The starting design is a 122-residue nanobody that rests its CDR1, CDR3 and part of its framework against the target, an HTH luxR-type domain-containing protein from Pedobacter antarcticus. All structures and outcomes here come from computed predictions, not from measurements.

Starting design: EVQLQASGGGFVQPGGSLRLSCAASGATSSTYFMGWFRQAPGKEREFVSAISRSGSGKHYYADSVKGRFTISRDNSKNTVYLQMNSLRAEDTATYYCAWVVRRSSGSLYIYWGQGTQVTVSS

Target: MLQHRNQLTSNAGFIYQPIGNLIDPGLTRREMEIMSYISFPDKIIAALLNISIRTVINHSVSIRRKTGCLSKGELIRYAANKQIIN

Folding the sequences together gives this model.
Amino acid sequence: MLQHRNQLTSNAGFIYQPIGNLIDPGLTRREMEIMSYISFPDKIIAALLNISIRTVINHSVSIRRKTGCLSKGELIRYAANKQIIN
Amino acid sequence: EVQLQASGGGFVQPGGSLRLSCAASGATSSTYFMGWFRQAPGKEREFVSAISRSGSGKHYYADSVKGRFTISRDNSKNTVYLQMNSLRAEDTATYYCAWVVRRSSGSLYIYWGQGTQVTVSS
Repeated sequence: MLQHRNQLTSNAGFIYQPIGNLIDPGLTRREMEIMSYISFPDKIIAALLNISIRTVINHSVSIRRKTGCLSKGELIRYAANKQIIN
Repeated sequence: EVQLQASGGGFVQPGGSLRLSCAASGATSSTYFMGWFRQAPGKEREFVSAISRSGSGKHYYADSVKGRFTISRDNSKNTVYLQMNSLRAEDTATYYCAWVVRRSSGSLYIYWGQGTQVTVSS
């Protein structure tokens, strides 16, 4: 019973249940890496991960869509609340 | 297993200066970056400055502190410094040092200090 669909993806076209912290946004491993450093400016994130700033921006767009966050400030708060950052 | 000890905070008038220090102990040999963040009450933690551990030491600054703050390091003492000049009321915050370590998997991990209070008030 813990084997719900591994990720609730946008391909399935849904699917939050808006109940406290029960929403699972389905972040990929790369998206979780970005979130681990979300407190840094985008150009520093790019340097830390050895990727282009364009790639950081693209990941950030995807993360915002999945989490419902509207800004980087909201992402930082989200990451802290989920203990992705300390 | 990196332990960080930050110091140098205090109370200062606008236009004054402070120097923050952050000493690291433990398994520091894989450190990639060291830096400073700050958080004012009711606000989100924000980036202040960072310096790379290797090479000539690439420096990064938030736009709000450029020209006023200088980051430096002493790798032999595992210490990073932040010289803060021309301080303003908006610089009032708890300042946290950060040590960014590269793990053997290639992923990064951030160790945080406990914070040191900087208060700029007339």

Numbering runs sequentially along each chain. The binder's Y32 and F33 lie against target L48, while its V100, L108 and I110 together cover target Y37, F40 and L48. Framework residues F37, F47 and Y60 meet target S39, F40, P41 and I44. Binder E44 forms a salt bridge with target R77, and binder W112 hydrogen-bonds to target N86. Each mutant of the binder is compared with the working design, the best one so far.

## Mutant 1

Q: Binder F33 in CDR1 rests on target L48. Would F to N at position 33 be worth keeping?

A: No, predicted binding declines. The mutant has no reliable pose, but a small polar amide may be a poor replacement for a ring lying against leucine.

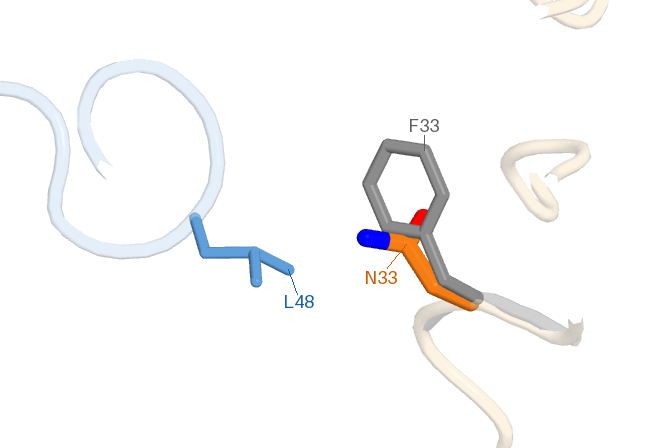
F to N at position 33 near target L48, overlaid on the earlier pose, with the old side chain gray, the new one orange and the target blue. In every panel, a dashed line is a polar contact in that particular model; a bond that most other predictions lack is treated as absent in the text.

## Mutant 2

Q: Binder Y32 leans on target L48, and binder Y109 grazes target N86. Is the mutant with Y to V at position 32 and Y to K at position 109 predicted to bind better?

A: Yes, it is predicted better and becomes the working design. The pose shifts, V32 only brushes target L48, and K109 has no stable partner. These contacts do not explain the gain.

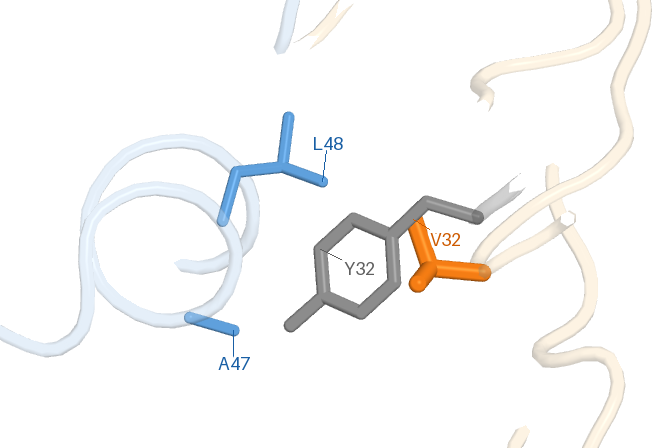
Y to V at position 32, near target A47 and L48.

## Mutant 3

Q: Binder L108 touches target Y37 and L48, with a backbone hydrogen bond to the former, while binder I110 meets target Y37 and F40. Do L to D at position 108 and I to L at position 110 hurt binding?

A: Yes, they are predicted to hurt it. No dependable pose emerges. Placing a charge against a hydrophobic patch could be costly, though either substitution may be responsible.

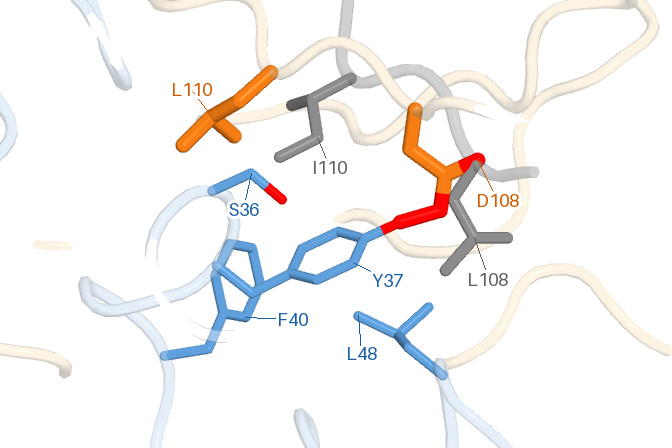
L to D at position 108 and I to L at position 110, with target Y37, F40 and L48.

## Mutant 4

Q: Binder K58 has no lasting target contact, whereas binder I110 sits against target Y37 and F40. With K to Y at position 58 and I to V at position 110, should we expect to keep, gain or lose binding?

A: A loss is expected, and the mutant cannot be placed with confidence. Valine may cover the two rings less well, but its effect is not isolated.

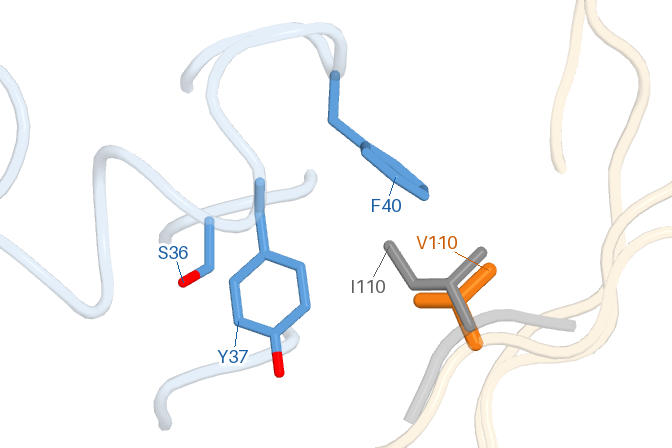
I to V at position 110, beside target S36, Y37 and F40.

## Mutant 5

Q: Binder F33 still rests on target L48, and binder R53 makes no consistent contact. Would F to D at position 33 and R to G at position 53 be worth adopting?

A: Yes, predicted binding improves greatly, and this becomes the working design. In a shifted pose, D33 hydrogen-bonds to target Y37 and lies against both it and target L48; G53 has no regular partner. Binder Y60 gains target A47 and L48, binder V100 moves from target F40 to Y37, and binder L108 loses its backbone bond to that tyrosine. Aspartate is a good hydrogen-bond acceptor and may anchor the new pose, although removing the arginine could also contribute.

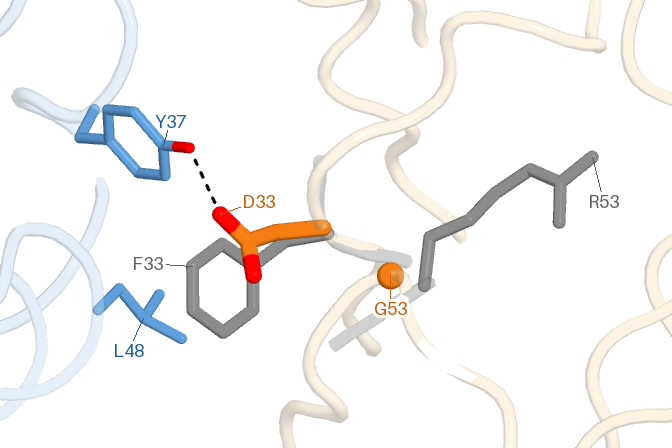
F to D at position 33 and R to G at position 53, with target Y37 and L48 and the old binder overlaid on the new pose.

## Mutant 6

Q: Binder S104 in CDR3 has no settled contact with the target. Is S to Y at position 104 predicted to give the better binder?

A: No, it is predicted comparable, so serine stays. Binder G106 gains a backbone hydrogen bond to target R29, but the tyrosine finds no regular partner, which may be why its bulk matters little.

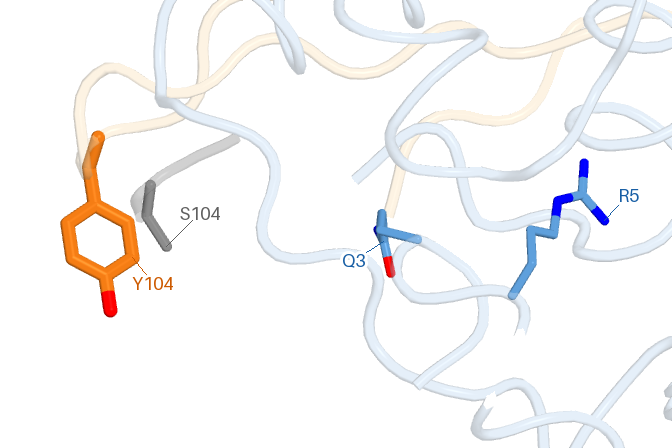
S to Y at position 104, with target Q3 and R5.

## Mutant 7

Q: Does S to L at position 104, replacing the same unengaged serine, hurt binding?

A: No, predicted binding is essentially unchanged, and serine again stays. Leucine also fails to engage the target, suggesting that this position lies outside the interface.

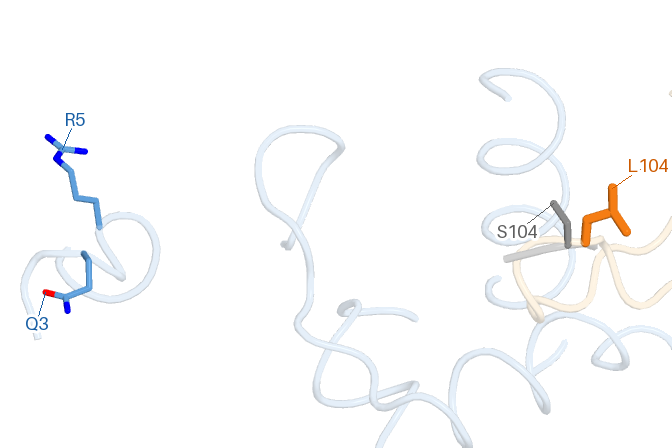
S to L at position 104, with target Q3 and R5.

## Mutant 8

Q: Binder I110 now only skims target S36 and F40. Is I to F at position 110 expected to keep, gain or lose binding?

A: It is expected to gain binding, and joins the working design. F110 nestles among target S36, S39, F40 and I85, and its backbone hydrogen-bonds to the backbones of target I84 and N86. Binder K109 and Y111 also settle against target N86, although binder R102 loses a salt bridge with target E33 and approaches the like-charged target R29. Fuller packing and backbone pairing with the target's C-terminal tail probably outweigh that cost.

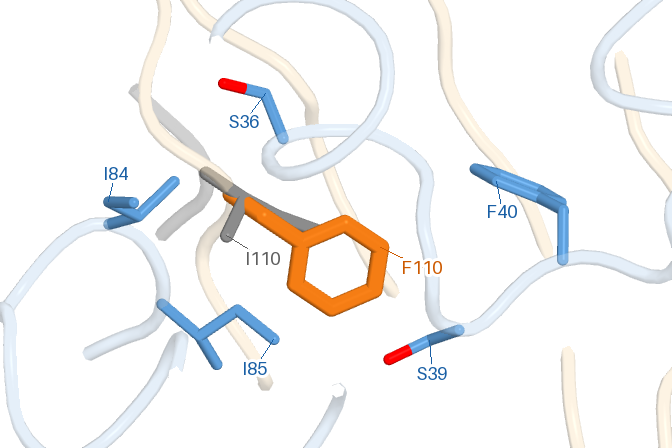
I to F at position 110, among target S36, S39, F40, I84 and I85.

## Mutant 9

Q: Binder D33 hydrogen-bonds to target Y37 and touches target L48; binder G106 has no stable contact. Would D to F at position 33 and G to D at position 106 be worth keeping?

A: No, predicted binding declines sharply, with no trustworthy pose. Phenylalanine cannot make aspartate's hydrogen bond, and replacing glycine may also constrain CDR3.

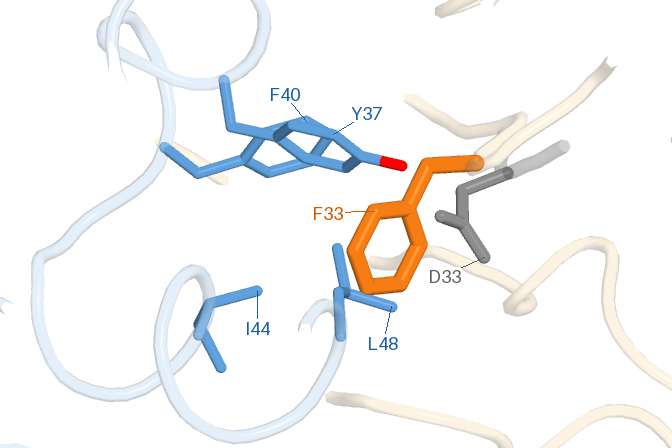
D to F at position 33, overlaid on the earlier pose near target Y37, F40, I44 and L48.

## Mutant 10

Q: Binder G35 grazes target F40, while binder F110 fits among target S36, S39, F40 and I85. Are G to M at position 35 and F to K at position 110 predicted to make a better binder?

A: No, the mutant is predicted far worse, and its placement is uncertain. Lysine may bury an unpaired charge, methionine may crowd target F40, or both.

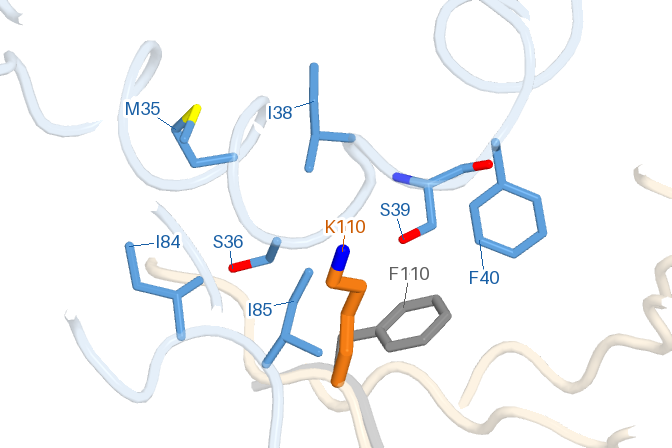
F to K at position 110, overlaid on the earlier pose among target S36, S39, F40 and I85.

## Mutant 11

Q: Binder V32 lightly touches target Y37. Does V to Y at position 32, restoring the starting residue, hurt binding?

A: Yes, it hurts predicted binding. Y32 finds no lasting contact, and binder K109 no longer lies against target N86. This single substitution shows that valine is preferred in this design, perhaps through an indirect effect on how the loops sit.

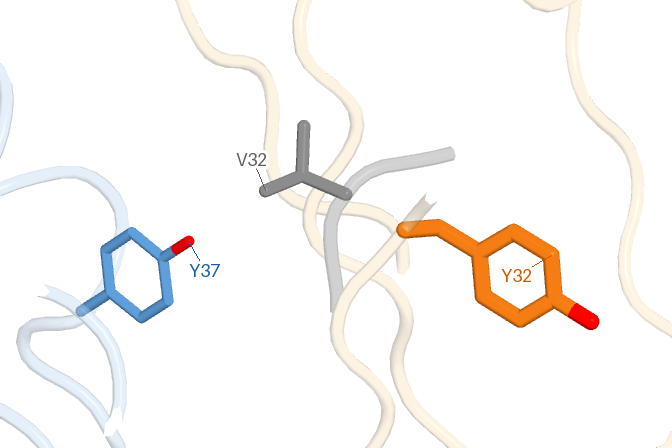
V to Y at position 32, near target Y37.

## Mutant 12

Q: Binder L108 now rests on target E33 and makes a backbone hydrogen bond to target S36. Should L to V at position 108 keep, gain or lose binding?

A: It is expected to lose binding. V108 keeps both contacts and binder R102 regains its salt bridge with target E33, but binder K109 lets go of target Q83 and N86. Valine branches close to the backbone and may pull its neighbor out of position.

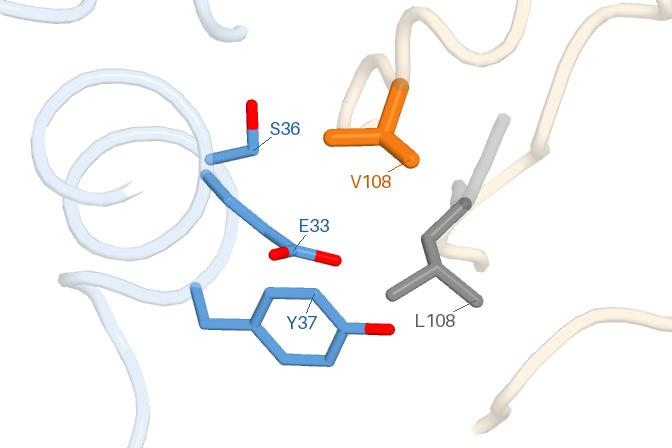
L to V at position 108, with target E33, S36 and Y37.

## Mutant 13

Q: Binder F110 contacts target S36, S39, F40 and I85. Would F to L at position 110 be worth adopting?

A: Not especially; predicted binding barely changes, so phenylalanine stays. L110 retains the packing against target F40 and I85 and the backbone bonds to target I84 and N86. An aromatic ring therefore seems unnecessary when another hydrophobic side chain fits.

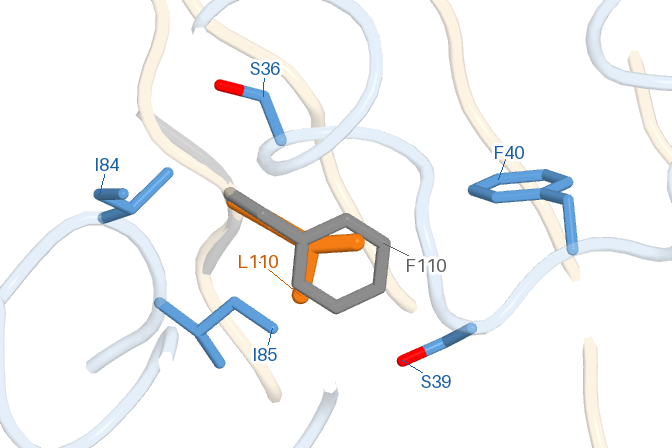
F to L at position 110, among target S36, S39, F40, I84 and I85.

## Mutant 14

Q: Binder F110 lies against target F40 and I85, and binder Y111 against target N86. Is the mutant with F to Q at position 110 and Y to N at position 111 predicted to bind better?

A: No, it is predicted worse. Q110 keeps the backbone pairing and adds hydrogen bonds to target S36 and S39, while N111 bonds to target N86. Packing against target F40 is gone, however, and polar bonds that merely replace bonds to water may not repay the loss of two rings.

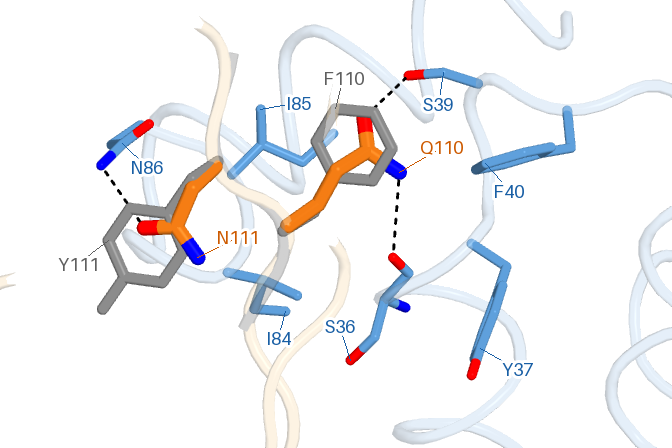
F to Q at position 110 and Y to N at position 111, with target S36, S39, F40 and N86.

## Mutant 15

Q: Binder D33 bonds to target Y37, and binder F110 pairs with the target's tail. Do D to Y at position 33 and F to I at position 110 hurt binding?

A: Yes, predicted binding suffers badly. The pose shifts, placing Y33 on target I44, A47 and L48, and I110 on target Y37 and F40. The aspartate's hydrogen bond and position 110's backbone pairing both disappear, and either loss could matter.

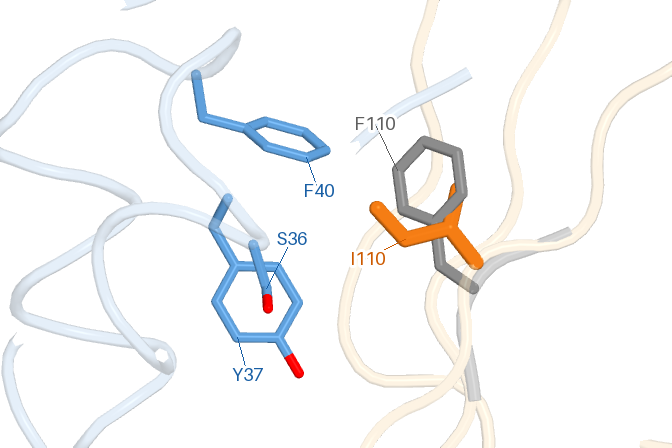
F to I at position 110 near target S36, Y37 and F40, with the old binder overlaid on the new pose.

## Mutant 16

Q: Binder S52 just reaches target L48, and binder F110 sits among target S36, S39, F40 and I85. Are S to N at position 52 and F to W at position 110 expected to keep, gain or lose binding?

A: A large loss is expected, and no convincing pose is found. Both side chains grow, so crowding at either site is plausible.

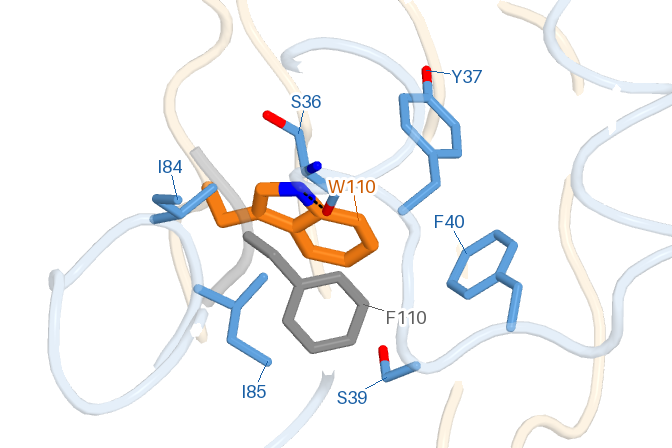
F to W at position 110, with target S36, S39, F40 and I85.

## Mutant 17

Q: Binder K109 hydrogen-bonds to the backbone of target Q83 and touches target N86. Would K to E at position 109 be worth keeping?

A: No, predicted binding falls steeply. E109 holds no stable contact, and backbone bonds vanish between binder L108 and target S36 and between binder F110 and target I84. Lysine can donate a hydrogen bond to a backbone carbonyl, whereas charged glutamate cannot, so the reversal probably loosens this whole stretch.

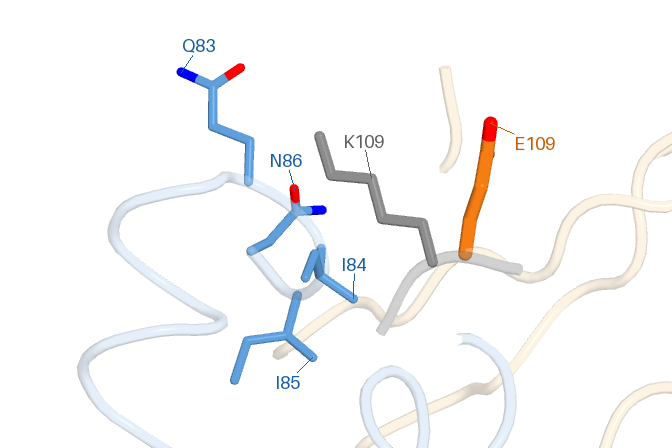
K to E at position 109, beside target Q83, I84, I85 and N86.

## Mutant 18

Q: Binder V100 sits against target Y37, while binder G106 has no regular partner. Are V to W at position 100 and G to E at position 106 predicted to improve the binder?

A: No, the mutant is predicted far worse. The pose shifts, with W100 on target F40 and E106 on target M32. Binder D63 gains a salt bridge to target K43, but binder D33 loses target Y37 and L48. Tryptophan's bulk may force the move, though glutamate could share the blame.

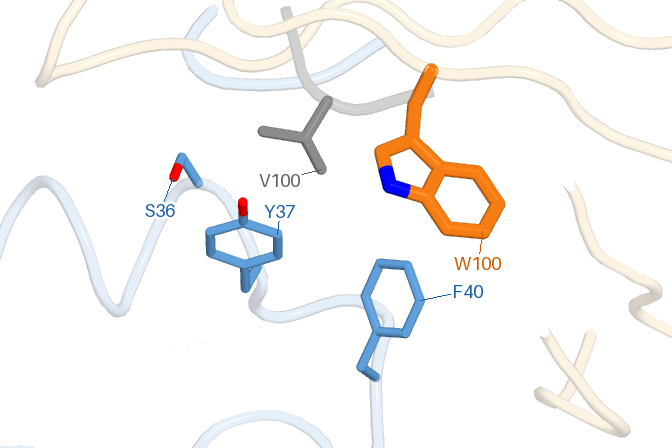
V to W at position 100, with target S36, Y37 and F40.

## Mutant 19

Q: Binder D33 engages target Y37 and L48, and binder L108 engages target E33 and S36. Do D to L at position 33 and L to Y at position 108 hurt binding?

A: Yes, they are predicted to hurt it severely, leaving no reliable pose. Leucine cannot reproduce aspartate's hydrogen bond, and tyrosine may be too large beside the target's helix.

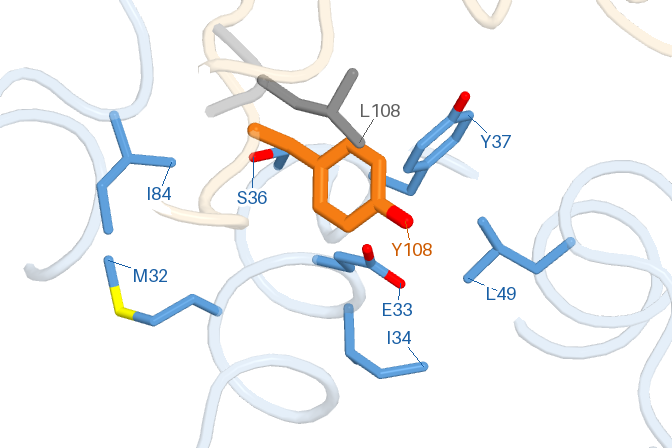
L to Y at position 108, overlaid on the earlier pose near target E33, S36 and Y37.

## The resulting design

The best design is mutant 8, which has a confidently modelled interface and is predicted to bind far better than the start. It carries Y to V at position 32, F to D at position 33, R to G at position 53, Y to K at position 109 and I to F at position 110.

Final design: EVQLQASGGGFVQPGGSLRLSCAASGATSSTVDMGWFRQAPGKEREFVSAISGSGSGKHYYADSVKGRFTISRDNSKNTVYLQMNSLRAEDTATYYCAWVVRRSSGSLKFYWGQGTQVTVSS

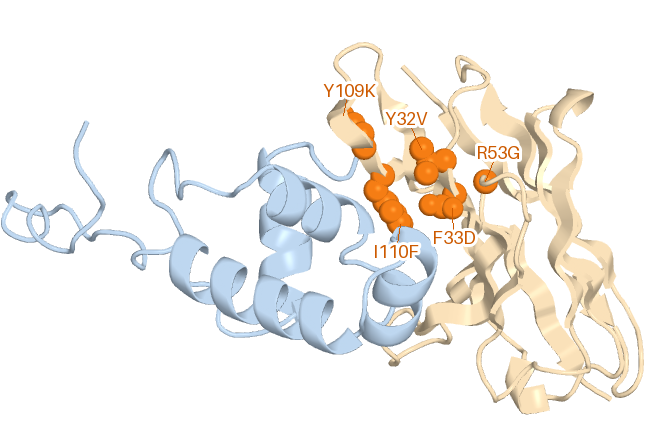
The final complex, with the target pale blue, the binder pale orange and side chains that differ from the start as orange spheres.

The predictions favor a binder whose CDR3 pairs backbone to backbone with the target's tail. They prefer leucine over valine at position 108, lysine at 109 to reach target Q83, and phenylalanine or leucine at 110 to cover target F40 and I85.

They also favor valine over tyrosine at binder position 32, and designs in which binder D33 and V100 hold target Y37, although neither of those two is tested in isolation. The framework aromatics F37, F47 and Y60, never varied here, cover the target's largely hydrophobic surface from S39 to L48.

The clearest thing to avoid is glutamate at binder position 109. Paired substitutions also caution against replacing D33, enlarging V100, or putting a charged, polar or very bulky residue at 110. In these predictions, an extra hydrogen bond or salt bridge does not make up for a disturbed hold on the target's Y37, F40 or tail.